User: A phenylalanine on a helix of this Helicobacter beta-lactamase sits right against my nanobody's CDR2 loop.

The target is: MKKVLLVFCVIVSINVANGKCPYFCHTYMSPTCEDAINECKKEDTVESLERAISFCKKLYHSCNHDDMSKLKKRKSELAAQQEQDRYAKCRNGNADACFDIGYEEFEKCNAFENCENPSEALTYFSKSCNLKHKVGCFNTAMILEQNLFFKNPTKAQEYYRKSCNMGYEPACFKVK

The starting nanobody is: EVQLVESGGGLVQAGGSLRLSCVASGITRKIGDVAWYRQPPGNERDWVATIFFSLITYADSVKGRFTVSRDNAKNTLYLQMNSLEPEDTATYYCWDGRPKIWGQGTLVTVSS

Predicted starting complex, target first:
Amino acid sequence: MKKVLLVFCVIVSINVANGKCPYFCHTYMSPTCEDAINECKKEDTVESLERAISFCKKLYHSCNHDDMSKLKKRKSELAAQQEQDRYAKCRNGNADACFDIGYEEFEKCNAFENCENPSEALTYFSKSCNLKHKVGCFNTAMILEQNLFFKNPTKAQEYYRKSCNMGYEPACFKVK
Amino acid sequence: EVQLVESGGGLVQAGGSLRLSCVASGITRKIGDVAWYRQPPGNERDWVATIFFSLITYADSVKGRFTVSRDNAKNTLYLQMNSLEPEDTATYYCWDGRPKIWGQGTLVTVSS
């Protein structure tokens, strides 16, 4: 028991001493949740700030509503910057960035009900396809095949063929 | 790292039904398209179906007999297989295309 506790404390202390945002914290032993929050704020990423928010919830008296609001605000600012950067990368020809935008737009469209009008997702998936993204081509084809608003079987076959030619095996089974 | 684990295989008579499960573990990131594949004994792996949110597409050989569904609360994908035929005998896999890691699969044997 004493040896296990000592080893646990040493491992935890090493993480804080190295200036890394830890994955857990304690009320009375290192890393305390106060120290953990400070290291996670220093790291200043969406992920590290999510952990800091989680730790703040454990510190009712030491991490109040105002502290929580500041953490959430900074997280939101970083998330917005990441989104702007992704759109800029897509405009500059990054196929993966265009695909990721298409994926998120389709996810949002499906958040509450089946997506009836995936125009934004279709735009970005087709752009990713033009930039040689094989899964973007496949997803474009699936929308054109099945979505009632955009249904175009002939064009869907063209996109399935593009996706297959790029090496995306599922698309090859769809080509007629 | 996302890991997909298949289960629900077994022995079934022709005309019967089985439901396979594909459980995602370690999800901290978005999963791409998820596909079901099968490998008959001594043959190459065949594509069965793909699901992408509300969009589902099937191989012609299983259309109308197989149904894919998702339970997001359980991070589980299902393959409902009805009207099973001996030709459906295979090891079934689910795969998200990233990372390039195939699971162990689940064996389905359909007897006459």

How do they meet?

Reply: That residue is target F106, touched by binder F52, F53 and L55. Nearby, target Y103, M142 and I143 offer more nonpolar surface, while D96, D100 and E104 form an acidic stretch. Numbering runs sequentially along each chain, without an antibody scheme. All structures and binding changes here come from computation, not measurement.

User: Binder G97, in CDR3, has no steady hold on the target. What does G97P do?

Reply: The mutant ranks higher and becomes the parent sequence. P97 rests on target V135. Binder R98 gains contact with target D100 and Y103, and binder K100 forms a salt bridge with target D96, though binder F52 leaves Y103. Proline probably stiffens CDR3 in a shape that presents its neighbours well.

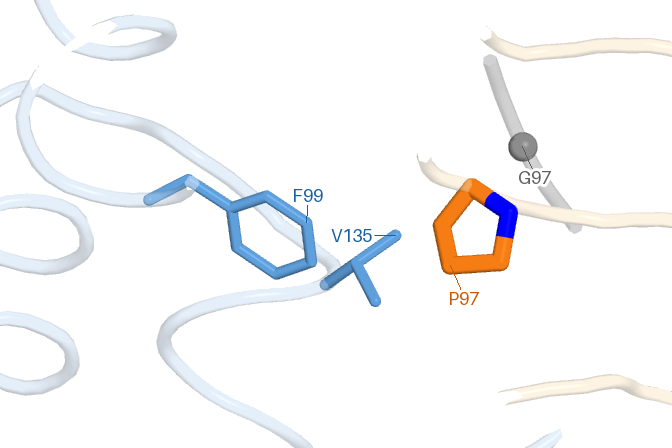
G97P beside target F99 and V135, with the old residue gray, the new one orange and target residues blue. These views use one predicted model apiece and draw its polar contacts as dashes; the description keeps to bonds found in a majority of the models.

User: Binder R98 lies against target D100 and Y103 and salt-bridges to D100 and E104, but sits near the target's positive R86. What about R98Y?

Reply: The swap is predicted to be tolerated, with no real gain, so R98 stays. Y98 touches target F99, D100 and Y103, and binder Y37 reaches target P170. Added packing and relief from R86 may offset the lost salt bridges.

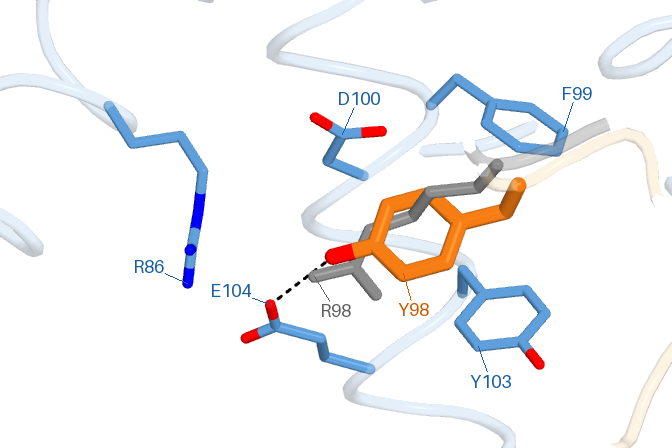
R98Y with target R86, F99, D100, Y103 and E104.

User: Binder F52 nestles among target F106, F125, N139, M142 and I143. How does F52R fare?

Reply: Computed binding goes down sharply. No reliable pose emerges, so the new contacts are unknown. The likely cause is burying a charge in a largely nonpolar pocket.

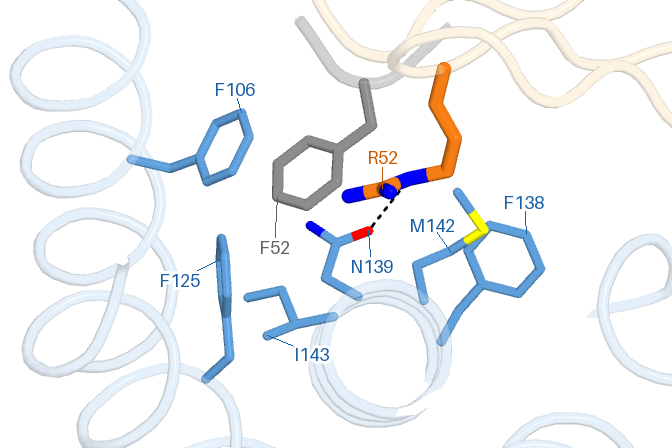
F52R with target F106, F125, N139, M142 and I143.

User: Its neighbour F53 covers target Y103, F106, E107 and N110. And F53R?

Reply: This mutant is inferior by the score. R53 forms a salt bridge with E107 and a hydrogen bond to the N110 backbone, but gives up Y103. Binder F52 trades target M142 for Y103, and binder S54 loses target N114. The polar gains apparently cannot replace the ring's fit.

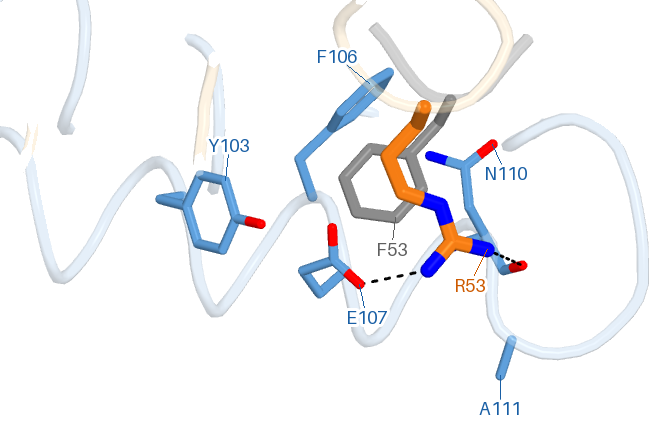
F53R with target Y103, F106, E107 and N110.

User: Binder L55 sits against target F106, M142, I143 and Q146. What happens with L55F?

Reply: It ranks lower. F55 reaches the same residues, but binder S54 loses its hydrogen bond to target N110 and its contact with N114. The larger ring may nudge the loop out of place.

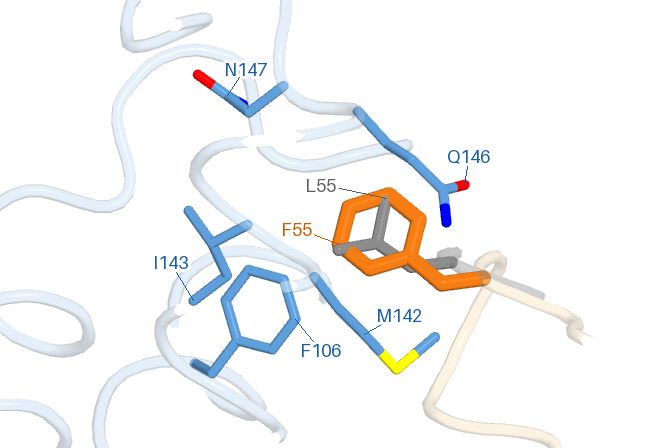
L55F with target F106, M142, I143 and Q146.

User: What if F53G removes the binder ring that lies over target Y103, F106, E107 and N110?

Reply: The calculation disfavors it. G53 only grazes F106 and N110, although binder Y37 picks up target P170. Lost packing is the probable cost, perhaps along with a floppier loop.

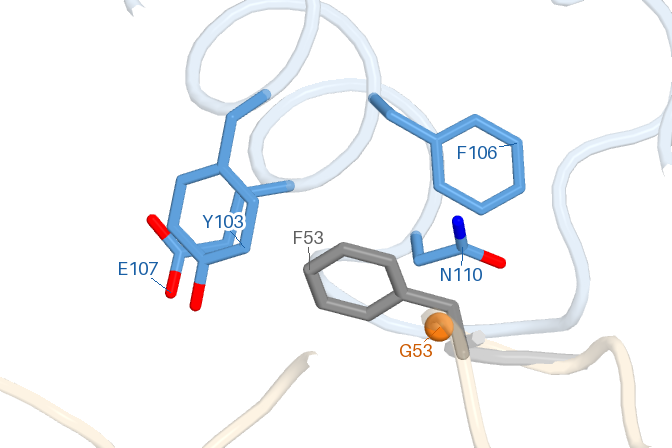
F53G with target Y103, F106, E107 and N110.

User: And F53Y, adding a hydroxyl to that same ring on target Y103, F106, E107 and N110?

Reply: Computed binding goes down, so F53 remains. Y53 hydrogen-bonds to E107 but loses Y103, which binder F52 now touches. Arginine and glycine lose that contact too, which suggests that reaching Y103 from this position matters.

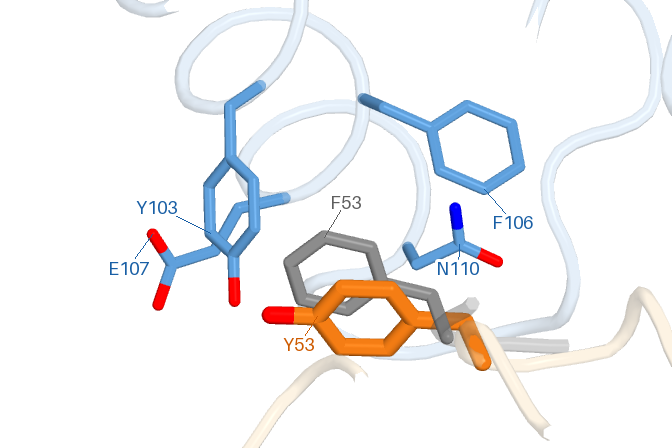
F53Y with target Y103, F106, E107 and N110.

User: Binder S54, in CDR2, hydrogen-bonds to target N110 and touches N114. What does S54L give?

Reply: The swap is predicted to be damaging. L54 still touches N114, but its side chain cannot make the hydrogen bond. A small hydroxyl seems better suited to this polar edge of the site.

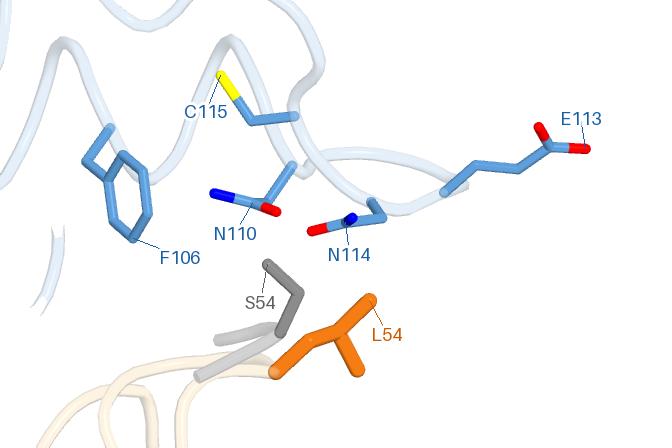
S54L with target N110, E113 and N114.

User: Binder I56, also in CDR2, hydrogen-bonds through its backbone to target Q146. How about I56T?

Reply: The mutant is superior by the score, so the parent sequence now carries G97P+I56T. T56 keeps the same backbone bond, and the contacts do not explain the gain. Possibly a smaller, more polar side chain is more comfortable facing solvent.

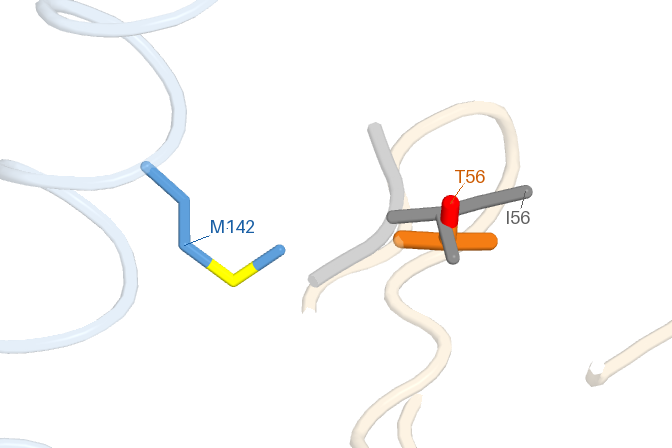
I56T with target M142.

User: In this parent sequence, binder R98 touches target D100, Y103 and E104, pairing with both acids, and is still near R86. What does R98Y do here?

Reply: This time it ranks lower. Y98 touches target F99 and D100, with no salt bridges and no Y103 contact. Binder W95 also loses target V135, and binder P97 loses F99. Packing seemingly no longer compensates for the missing charge, so a swap's predicted effect can depend on its background.

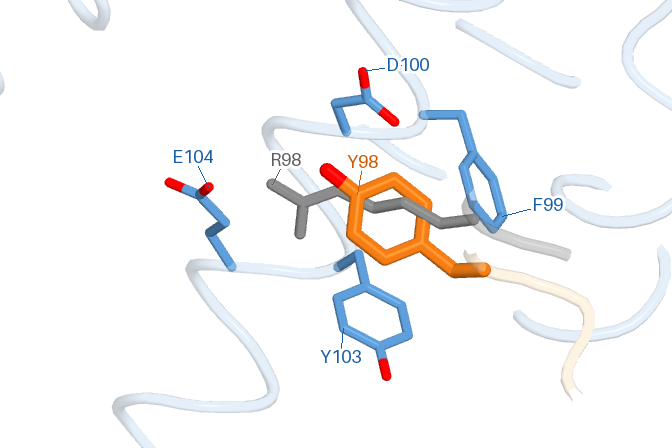
R98Y with target F99, D100, Y103 and E104.

User: What about L55K, at the binder leucine resting on target F106, M142, I143 and Q146?

Reply: It is predicted to be severely damaging. K55 retains only Q146. Binder F53 and S54 lose target N110, and S54 also leaves N114. Elsewhere, binder W47, T57 and D60 gain contact with target E169, K174 and F173, respectively. The nonpolar patch probably rejects the charge, shifting the nanobody.

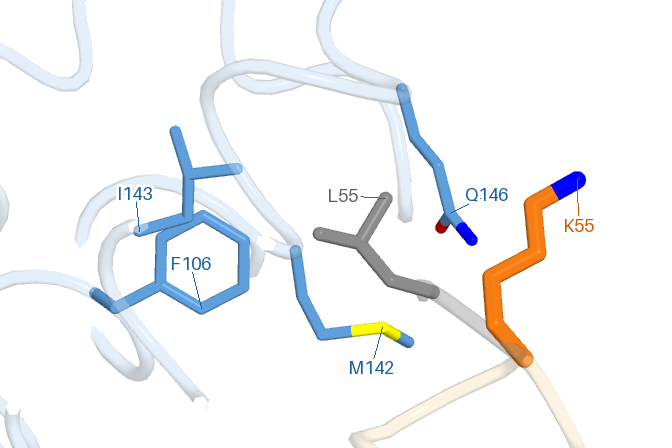
L55K with target F106, M142, I143 and Q146.

User: Binder K30, in CDR1, just brushes target Y103 and E107. How does K30R compare?

Reply: It ranks about level, and the parent sequence keeps K30. R30 makes a backbone hydrogen bond with Y103. The charge is conserved and the position looks peripheral, which may be why little changes.

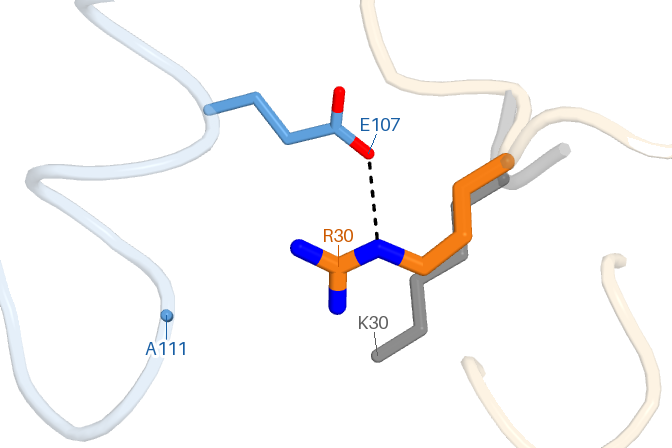
K30R with target E107 and A111.

User: L55I puts an isomer in place of the binder leucine on target F106, M142, I143 and Q146. What follows?

Reply: The mutant is inferior by the score. I55 keeps M142 and Q146 but misses F106 and I143, and binder S54 loses target N110 and N114. Every replacement tried for L55 disturbs S54, so leucine's shape probably both fills the patch and positions the loop.

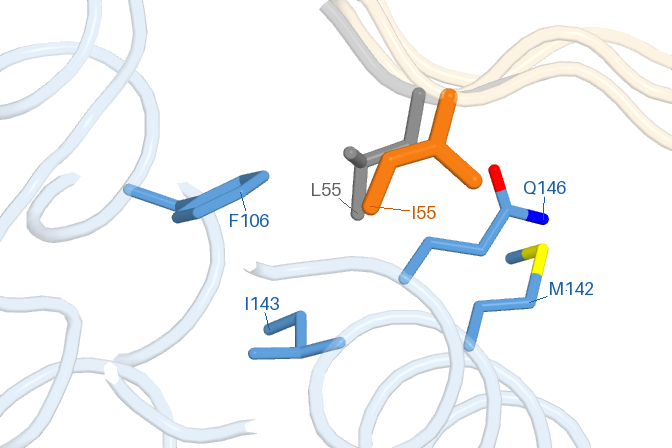
L55I with target F106, M142, I143 and Q146.

User: Binder T50, in CDR2, leans on target F138. What does T50F do?

Reply: The calculation strongly disfavors it. F50 touches F138 and M142, but binder T57 loses F138 and binder W95 loses target V135. New contacts from binder T57 to target K174 and from binder R98 to target F99 do not rescue it. The ring likely wedges into a space sized for something small.

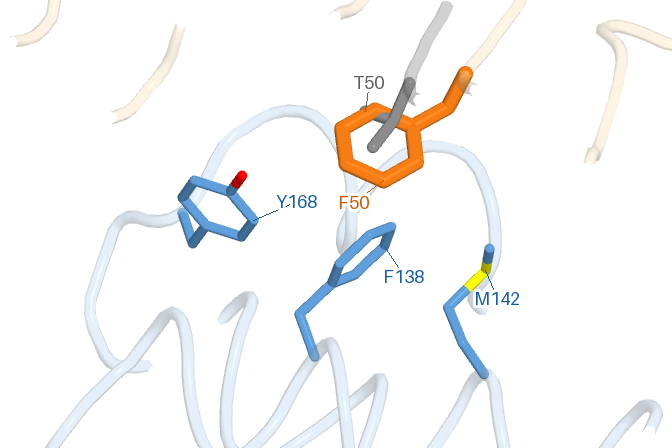
T50F with target F138, M142 and Y168.

User: Binder T56 has its backbone bond to target Q146. And T56L?

Reply: Computed binding goes down. The backbone bond persists, so again the contacts offer no explanation. Threonine outranks both isoleucine and leucine, consistent with a preference for something smaller or more polar.

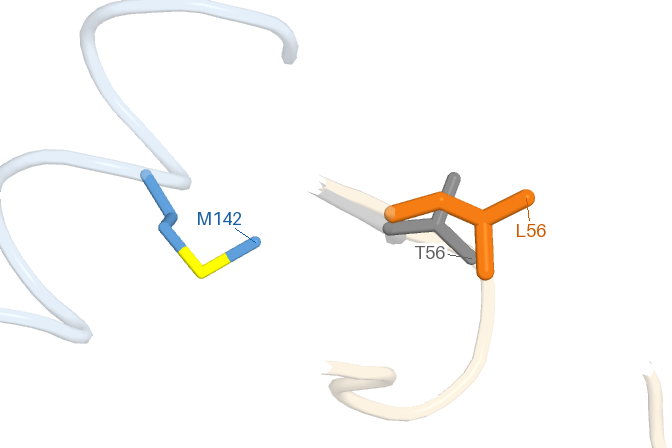
T56L with target M142.

User: Binder A35, in CDR1, hardly reaches target Y168. What comes of A35M?

Reply: It ranks below the parent sequence. M35 settles against target Y168 and P170, but binder D33 loses its hydrogen bond to target N139. Binder W95 loses target V135, and binder F52 exchanges target I143 for Y103. The added bulk may lever neighbouring contacts apart.

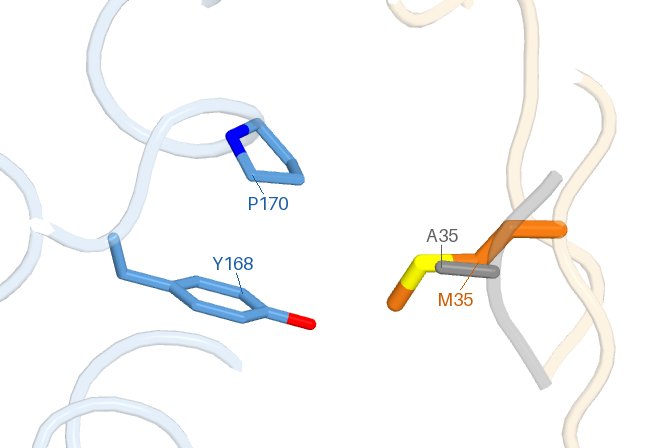
A35M with target Y168 and P170.

User: Binder D33, in the same loop, touches target Y103 and hydrogen-bonds to N139. How does D33E fare?

Reply: The swap is predicted to be advantageous and joins the parent sequence. E33 keeps the N139 bond and now meets Y103 through a backbone hydrogen bond, while binder S54 loses target N114. The extra methylene may let the acid reach N139 with the backbone better placed.

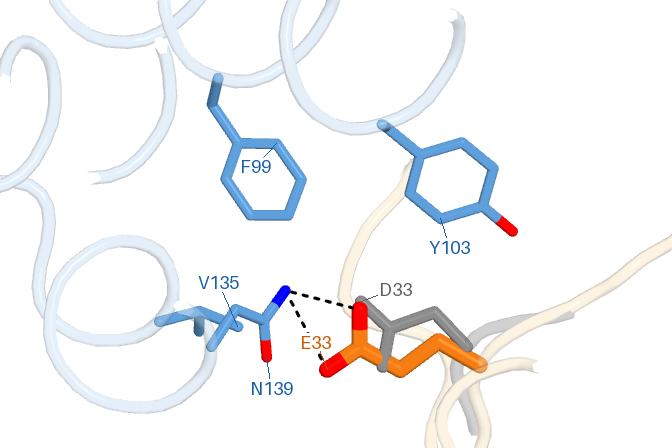
D33E with target F99, Y103, V135 and N139.

User: With E33 in place, binder F53 still covers target Y103, F106, E107 and N110. What does F53R do now?

Reply: It is again disfavored by the calculation. R53 pairs with E107 and bonds to the N110 backbone but loses Y103. Binder F52 moves onto Y103 and E107, leaving target N139, M142 and I143. F53 may therefore also help keep its neighbour seated.

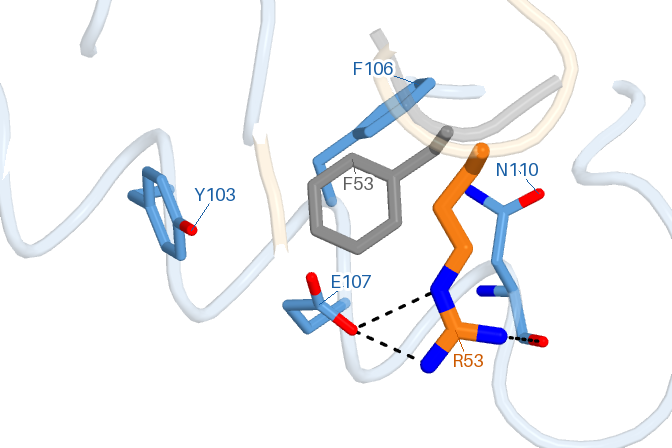
F53R with target Y103, F106, E107 and N110.

User: Which design comes out best overall?

Reply: D33E+I56T+G97P, which ranks far higher than the start and has a confidently predicted interface.

Its sequence is: EVQLVESGGGLVQAGGSLRLSCVASGITRKIGEVAWYRQPPGNERDWVATIFFSLTTYADSVKGRFTVSRDNAKNTLYLQMNSLEPEDTATYYCWDPRPKIWGQGTLVTVSS

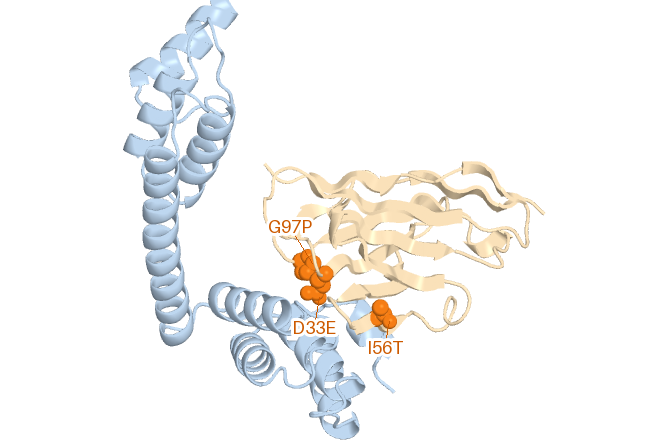
The whole final complex, target pale blue and binder pale orange, with the side chains changed by D33E+I56T+G97P as orange spheres.

User: What does this target want from a binder?

Reply: The predictions favor a closely fitted nonpolar core in CDR2: binder F52 among target F106, F125, M142 and I143, binder F53 across target Y103 and F106, and leucine at binder position 55. Around it, they favor small polar binder residues: T50 against target F138, S54 bonding to target N110, and T56, whose backbone meets target Q146.

In CDR1, they favor binder E33 reaching target N139. In CDR3, they favor a rigid P97 on target V135, with positive binder R98 and K100 facing the target's acidic D96, D100 and E104.

They disfavor positive charge in the core, especially at binder positions 52 and 55, extra bulk at 35, 50 and 54, and even conservative swaps at 53 and 55. In these models, a new contact seldom pays when it displaces one that already fits.